The target is the HTH-type transcriptional repressor FabR from Pseudomonadota.

Target sequence: MSSPRAEQKQQTRHALMSAARHLMESGRGFGSLSLREVTRAAGIVPAGFYRHFSDMDQLGLALVAEVDETFRATLRAVRRNEFELGGLIDASVRIFLDAVGANRSQFLFLAREQYGGSLPIRQAIASLRQRITDDLAADLALLNKMPHLDGAALDVFADRW

Starting binder sequence: MEDRFDELMDELAERYLKLAYREIDEVLEEAKESGLDPDTPEGKLKIPELINPLLFQLMMDMLEEIVEKEDEEEDDEDDDDDDDDDDDD

Computed backbone of the complex, before any changes:
Amino acid sequence: MSSPRAEQKQQTRHALMSAARHLMESGRGFGSLSLREVTRAAGIVPAGFYRHFSDMDQLGLALVAEVDETFRATLRAVRRNEFELGGLIDASVRIFLDAVGANRSQFLFLAREQYGGSLPIRQAIASLRQRITDDLAADLALLNKMPHLDGAALDVFADRW
Amino acid sequence: MEDRFDELMDELAERYLKLAYREIDEVLEEAKESGLDPDTPEGKLKIPELINPLLFQLMMDMLEEIVEKEDEEEDDEDDDDDDDDDDDD
Repeated sequence: MSSPRAEQKQQTRHALMSAARHLMESGRGFGSLSLREVTRAAGIVPAGFYRHFSDMDQLGLALVAEVDETFRATLRAVRRNEFELGGLIDASVRIFLDAVGANRSQFLFLAREQYGGSLPIRQAIASLRQRITDDLAADLALLNKMPHLDGAALDVFADRW
Repeated sequence: MEDRFDELMDELAERYLKLAYREIDEVLEEAKESGLDPDTPEGKLKIPELINPLLFQLMMDMLEEIVEKEDEEEDDEDDDDDDDDDDDD
């Protein structure tokens, strides 16, 4: 009959985040969104917003955290397929584009806001980019230290040498 | 619009794979000129460190082009459909 209160609260948080992402799909920057606009699109009264986020900046930072998690999961899938498919480059492009297609609004938010008008969001995205770059470098160094796999990532490059 | 997005993804994959292999060929040629060899312990360590930032940058470049293509399409849409009458009182 009625949703549990815990389920309703989780749905409300998700609805706010989804509403903001969809409002931005038209090309609008996050800084152009108002709290009332987001709550209206989510079907939530404005007071309900503050049960989940203290302000719009906190909503924006939650959106960055969401895409950070999705992007990192995508990169883990790329690394797994690299070993199984023997092709670092082809797997990286295909798996990444599949993840973008499955999470379109998150990745569009990331791409648009990295140079957008919100300083806290730009800083959060810059930190995300740096962490991902560091993770990629560390993963590759770990691969080179595994003797049973020490040539696997370079087999694609050796064919082109 | 999903079919159109899929067509964009296929076009990006084809084009960016060509760019990726070209960039990698340039890195391998520079590595060869500097004396690195992928069959040596030093090459197995250093050549991937040169390649990895290129792959990440290619991912970000693809994302930025997706945004540019989406923005071009939305510039053709009617902006009067926006519901901007919400009060901020």

Every structure and effect described here comes from computer prediction, and none has been measured.

Can you tell me whether mutating the binder's Met59 to Leu, Leu63 to Ile and Glu74 to Asp improves or worsens predicted binding? It worsens it. All three lie in the binder's second helix. Flexible Met59 reaches the target's Phe71, Leu75, Ser92 and Phe96, of which Leu keeps only Phe96 while adding Val100. Ile63 trades the target's Phe96 for Ala111, Asp74 loses its Ser26, and the binder shifts. The branched replacements may fit this hydrophobic surface less well. The starting design remains the template, the best design so far, on which each mutant is built.

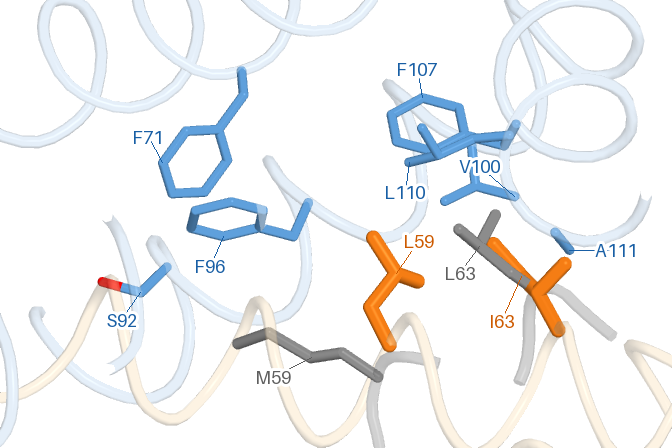
Leu63 to Ile and Met59 to Leu near the target's Phe71, Phe96 and Phe107, with old side chains gray, new ones orange and target residues blue. Dashes in these pictures mark polar contacts in a single prediction; only those that persist from model to model count as bonds in the text.

What verdict would you give Tyr21 to Phe with Asp87 to Asn? Neutral; predicted binding is about flat. In the first helix, position 21 gives up its hydrogen bond to the target's Asp90, but the ring stays against Ile89 and finds Phe157 and Trp161, which may compensate. The binder's loop position 87 makes no lasting contact either way. Neither mutation is kept.

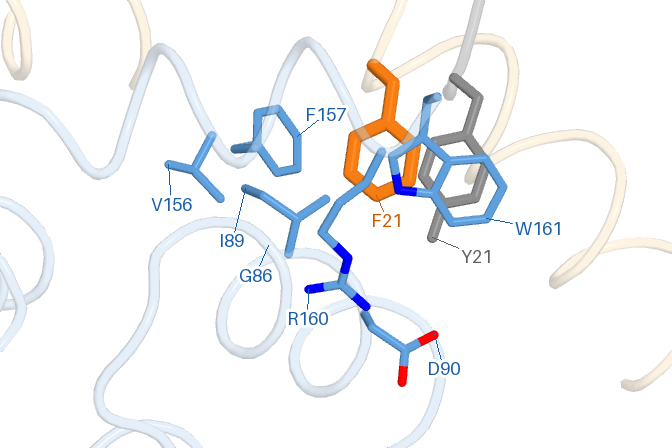
Tyr21 to Phe beside the target's Ile89, Asp90, Phe157 and Trp161.

Is Leu17 to Asn with Asn52 to His expected to be affinity-enhancing or affinity-reducing? Neither, so the template stands. Asn17, in the first helix, keeps the target's Asp90 and Val93 but loses Ile89. In the second, His52 exchanges a hydrogen bond to the target's Leu136 backbone for one to Glu82, perhaps an even trade.

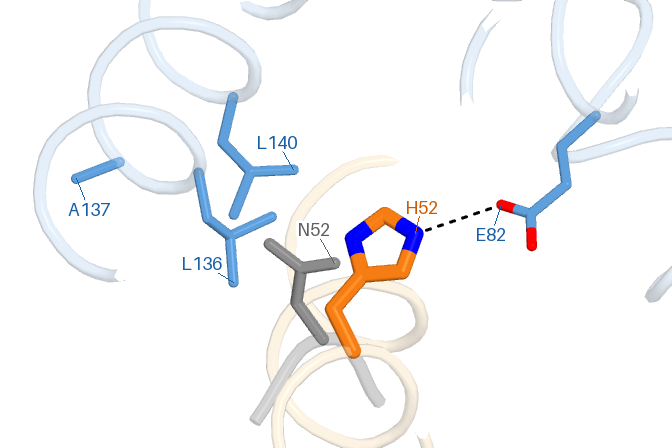
Asn52 to His near the target's Glu82, Leu136 and Leu140.

Does Phe56 to Lys with Glu74 to Leu improve or worsen predicted binding? Neither; it looks neutral and is set aside. Phe56, in the second helix, lies against the target's Phe71, Arg129 and Ile132. Lys hydrogen-bonds to Thr133 instead, but brings its positive charge near Arg129. Leu74 still touches the target's Ser26. New packing elsewhere, from the binder's Leu12 and Leu63, may offset the lost ring.

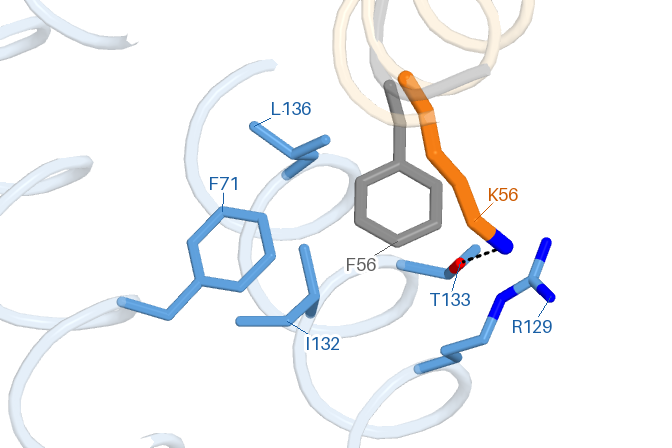
Phe56 to Lys among the target's Phe71, Arg129, Ile132 and Thr133.

What is your verdict on Ala13 to Lys with Met60 to Trp? Strongly favourable; predicted binding rises sharply. Both original residues merely graze the target. In the second helix, Trp60 now fills the space among the target's Phe71, Leu110, Ile125, Leu128 and Arg129, and hydrogen-bonds to Gln114. In the first, Lys13 rests on the target's Val93 and Arg94, despite sharing the latter's charge. Burying a large indole ring is the likelier source of the gain, though the mutations are not tested apart. This mutant becomes the template.

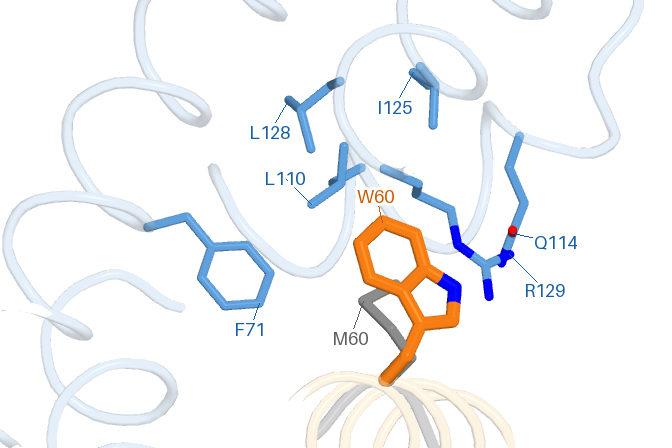
Met60 to Trp among the target's Phe71, Leu110, Gln114, Ile125, Leu128 and Arg129.

Would you expect Leu12 to Phe, Lys13 to Leu and Phe56 to Tyr to enhance or reduce affinity? They are expected to reduce it greatly. In the template, Leu12 meets the target's Leu97, Lys13 its Val93 and Arg94, and Phe56 a patch including Phe71, Ile132 and Leu136. The mutant cannot be placed reliably on the target, so no new contacts explain the loss, and it is dropped.

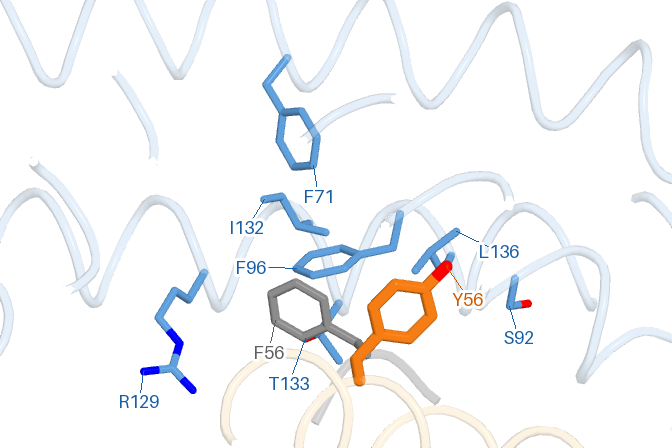
Phe56 to Tyr with the target's Phe71, Arg129, Ile132 and Leu136.

Can you tell whether Leu28 to Lys with Lys44 to Ile improves or worsens predicted binding? It worsens it. Position 28, in the first helix, leaves the target's Arg160 and Trp161 for Leu85, while position 44, in the second, loses the target's Leu154. The salt bridge from the binder's Asp25 to the target's Arg160 also goes. A charged side chain may be a poor partner for Leu85. The template is unchanged.

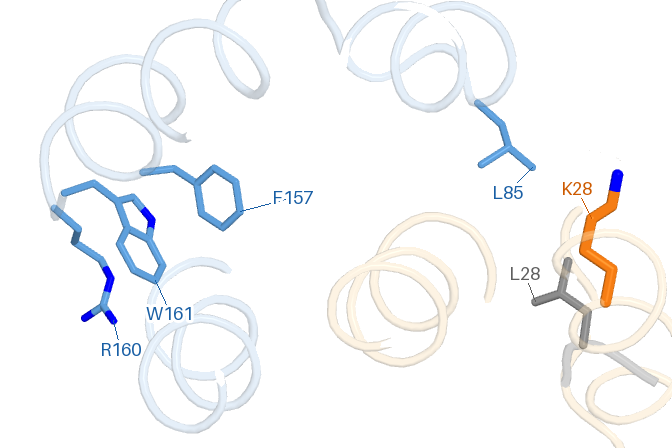
Leu28 to Lys near the target's Leu85, Arg160 and Trp161.

How would you judge Leu17 to Arg, Asn52 to Tyr and Leu63 to Val? Very unfavourable; predicted binding drops steeply, and the template stays. Arg17 forms a salt bridge with the target's Asp90 but loses Ile89. Tyr52 swaps a hydrogen bond to the target's Arg79 for packing on Leu88 and Leu140. The shorter Val63 no longer reaches the target's Phe96 or Ala111. Attractive new contacts evidently need not outweigh lost ones.

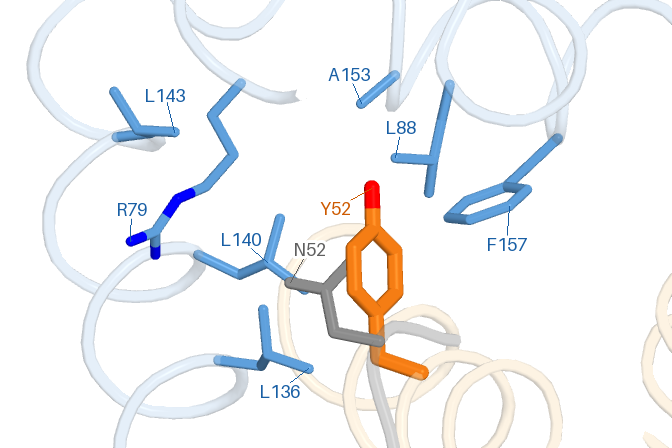
Asn52 to Tyr among the target's Arg79, Leu88, Leu136 and Leu140.

Are Ile24 to Val, Leu28 to Ile and Val67 to Tyr expected to enhance or reduce affinity? They are expected to enhance it. In the first helix, Val24 adds the target's Leu85 to its contact with Ile89, and Ile28 moves from the target's Arg160 and Trp161 to Leu85. In the second, Tyr67 keeps the target's Leu108 and Arg112 and also covers Ala111. The binder's Tyr21 gains a hydrogen bond to the target's Gly86 backbone. Closer packing in both regions may contribute, and all three mutations enter the template.

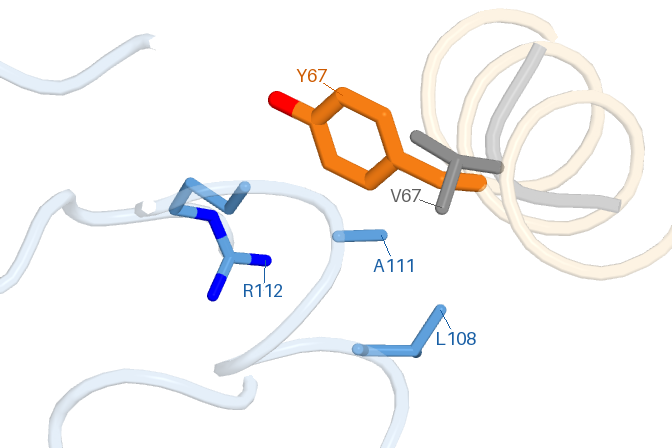
Val67 to Tyr against the target's Leu108, Ala111 and Arg112.

Do Leu17 to Ser, Ala20 to Gly and Glu70 to Ile improve or worsen predicted binding? They worsen it and are discarded. Ser17 hydrogen-bonds to the target's Asp90 but leaves Val93, and the binder's Tyr21 loses its bonds to the target's Gly86 and Asp90. Gly20, like Ala, hardly meets the target and may loosen the first helix. Ile70 touches the target's Leu108 as Glu does.

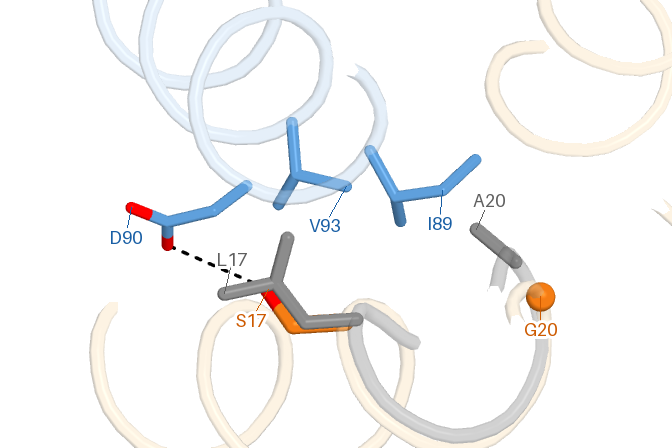
Leu17 to Ser and Ala20 to Gly near the target's Ile89, Asp90 and Val93.

What verdict would you give Tyr16 to Trp with Asp87 to Pro? Very unfavourable; predicted binding falls a long way. Either ring at position 16, in the first helix, only brushes the target's Val93, and position 87 remains unengaged. The binder's Phe5, Leu12 and Ile51 lose some packing, but the mutated residues' own contacts do not explain so large a fall. Neither mutation is kept.

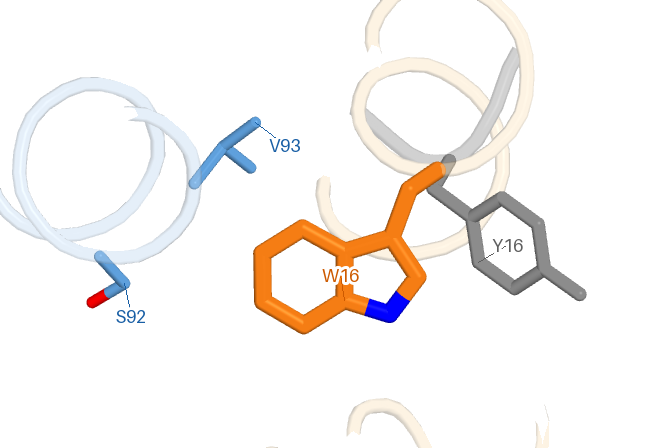
Tyr16 to Trp near the target's Ser92 and Val93.

Should Met9 to Phe, Glu42 to Arg and Leu45 to Phe be affinity-enhancing or affinity-reducing? They are expected to be strongly reducing, so the template stands. Phe9 adds the target's Val100 to Leu97, and Arg42 gains a hydrogen bond to the target's Met146 backbone. Early in the second helix, Leu45 fits among the target's Leu143, Leu149 and Leu154, whereas Phe keeps only Leu149 and turns to Phe83, Asp150 and Ala153. The binder shifts, perhaps to accommodate the added bulk.

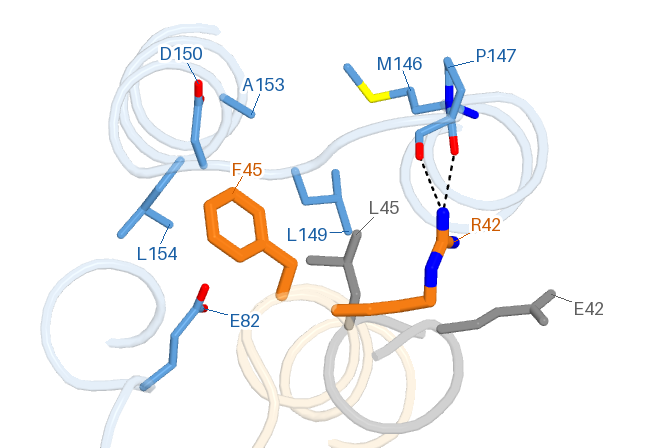
Leu45 to Phe and Glu42 to Arg near the target's Met146, Leu149, Ala153 and Leu154.

Can you tell me whether Leu17 to Ile with Ile66 to Val improves or worsens predicted binding? It worsens it. Ile17 holds the target's Val93 but loses Asp90. In the second helix, Ile66 sits against the target's Val100, which the shorter Val scarcely reaches. Even conservative swaps can apparently loosen the fit, and these are left behind.

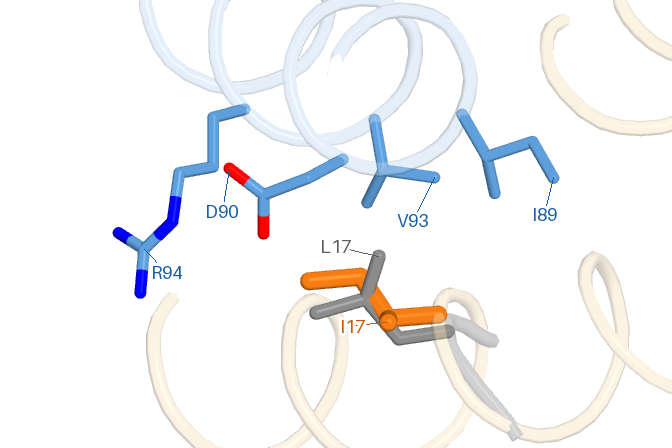
Leu17 to Ile beside the target's Ile89, Asp90 and Val93.

What is your verdict on Tyr21 to His with Asp25 to Ala? Unfavourable; predicted binding goes down. His21 retains the target's Ile89 and the hydrogen bond to Asp90, but loses both packing and hydrogen bonding at Gly86. Position 25 has no stable partner in this template, so the smaller ring is the likelier cause. The template is unchanged.

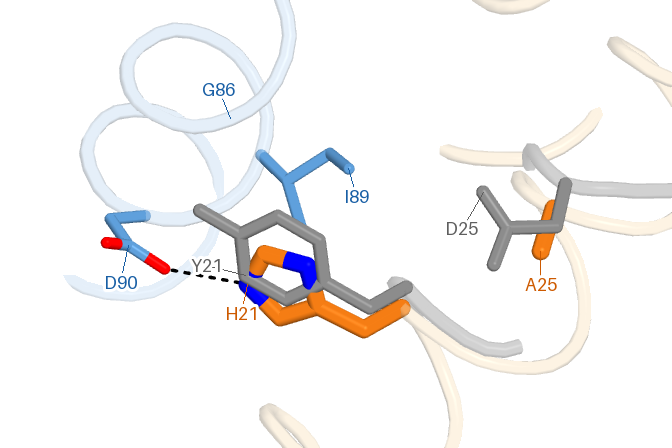
Tyr21 to His and Asp25 to Ala near the target's Gly86, Ile89 and Asp90.

Is Met9 to Leu with Glu72 to Ala expected to enhance or reduce affinity? Neither, and it is not carried forward. Leu9, near the start of the first helix, touches the target's Leu97 more lightly than Met does, while position 72 stays clear of the target. This edge of the interface seems to tolerate a little lost packing.

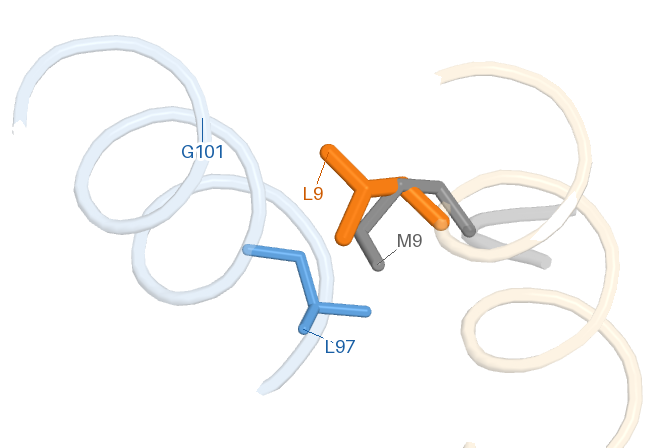
Met9 to Leu near the target's Leu97 and Gly101.

Does Asp25 to Ala with Pro48 to Ile improve or worsen predicted binding? Neither; it looks neutral, and the template stays. Pro48, in the second helix, just skims the target's Leu88. Ile rests on Glu82 instead, while the binder's Leu45, Lys46 and Glu49 lose contacts. Ala25 again makes none, which supports suspecting His21 in the earlier pairing.

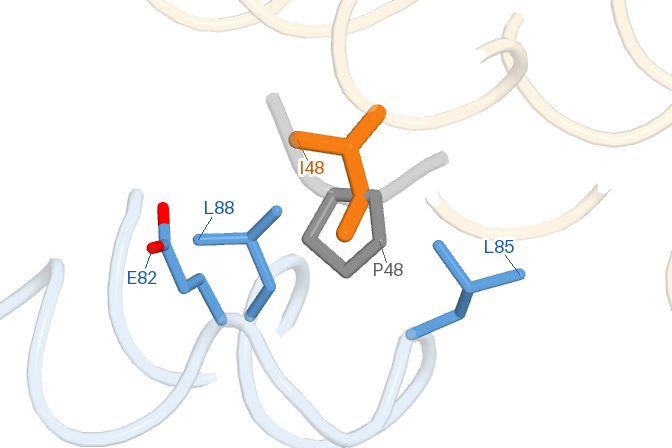
Pro48 to Ile near the target's Glu82, Leu85 and Leu88.

How would you judge Tyr21 to Ile with Leu45 to Ala? Very unfavourable; predicted binding is far weaker. Ile21 keeps none of the tyrosine's contacts with the target's Gly86, Ile89 and Asp90, and Ala45 reaches none of the target's Leu143, Leu149 and Leu154. The binder shifts, probably because both helices lose an anchor. The mutant is dropped.

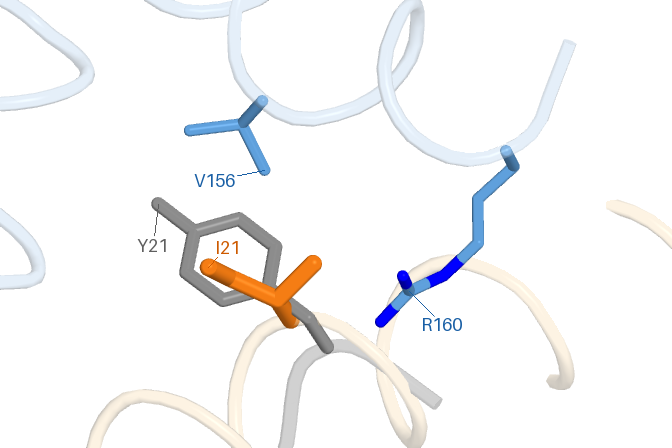
Tyr21 to Ile near the target's Val156 and Arg160, with the old binder laid onto the new pose.

Is Met62 to Lys with Leu63 to Ile expected to be affinity-enhancing or affinity-reducing? It is expected to be strongly reducing. In the template, Met62 covers the target's Val93, Phe96 and Leu97, and Leu63 its Phe96, Phe107, Leu110 and Ala111. No trustworthy complex emerges for the mutant, which is discarded. Burying a charge here is plausibly costly, though every mutant replacing Leu63 also fares worse.

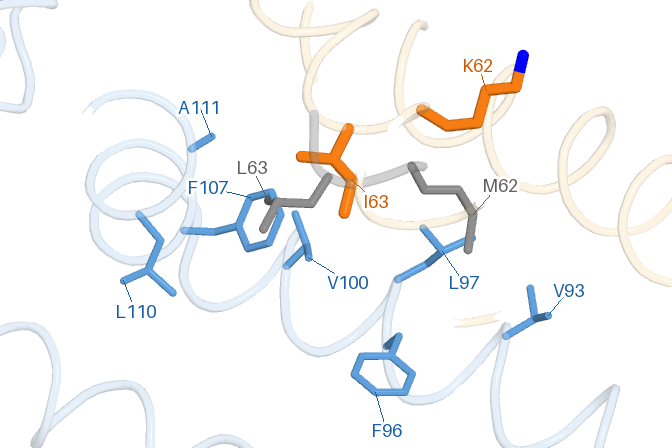
Leu63 to Ile and Met62 to Lys with the target's Val93, Phe96, Leu97 and Phe107.

The best design overall carries Ala13 to Lys, Ile24 to Val, Leu28 to Ile, Met60 to Trp and Val67 to Tyr. It is predicted to bind far better than the starting design, with a confidently modelled interface.

Its sequence: MEDRFDELMDELKERYLKLAYREVDEVIEEAKESGLDPDTPEGKLKIPELINPLLFQLMWDMLEEIYEKEDEEEDDEDDDDDDDDDDDD

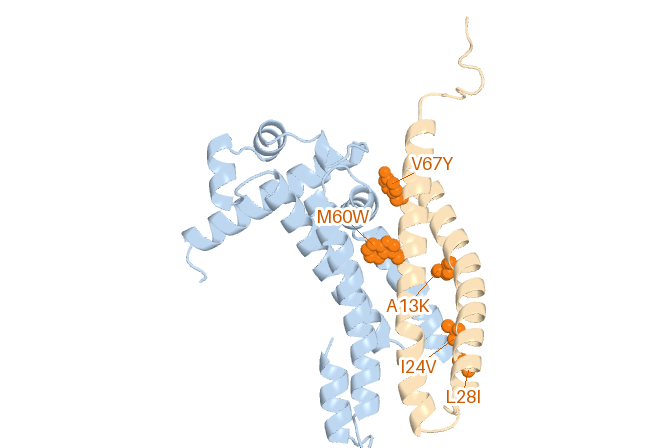
The whole final complex, with the target pale blue, the binder pale orange and side chains that differ from the start as orange spheres.

What does FabR want from a binder? The predictions favor a broad hydrophobic face, though the paired and triple mutations make each position's role an inference. The second helix carries the core: Trp60 fills the target's pocket by Phe71 and Gln114, while Met59, Met62 and Leu63 surround the target's Phe96. Leu45 suits the target's leucine cluster around Leu149, and Ile66 and Tyr67 extend the packing to its Val100 and Ala111. On the first helix, the predictions favor Leu17 against the target's Val93, Tyr21 bonding to its Gly86 and Asp90, and compact hydrophobic residues at 24 and 28 against its Leu85. Binder positions 25 and 72 appear permissive.

The predictions argue against a charge at binder position 62, Ile or Val at 63, a much larger or smaller residue at 45, and losing the ring at 21. They also suggest that a new hydrogen bond or salt bridge is no sure replacement for close packing.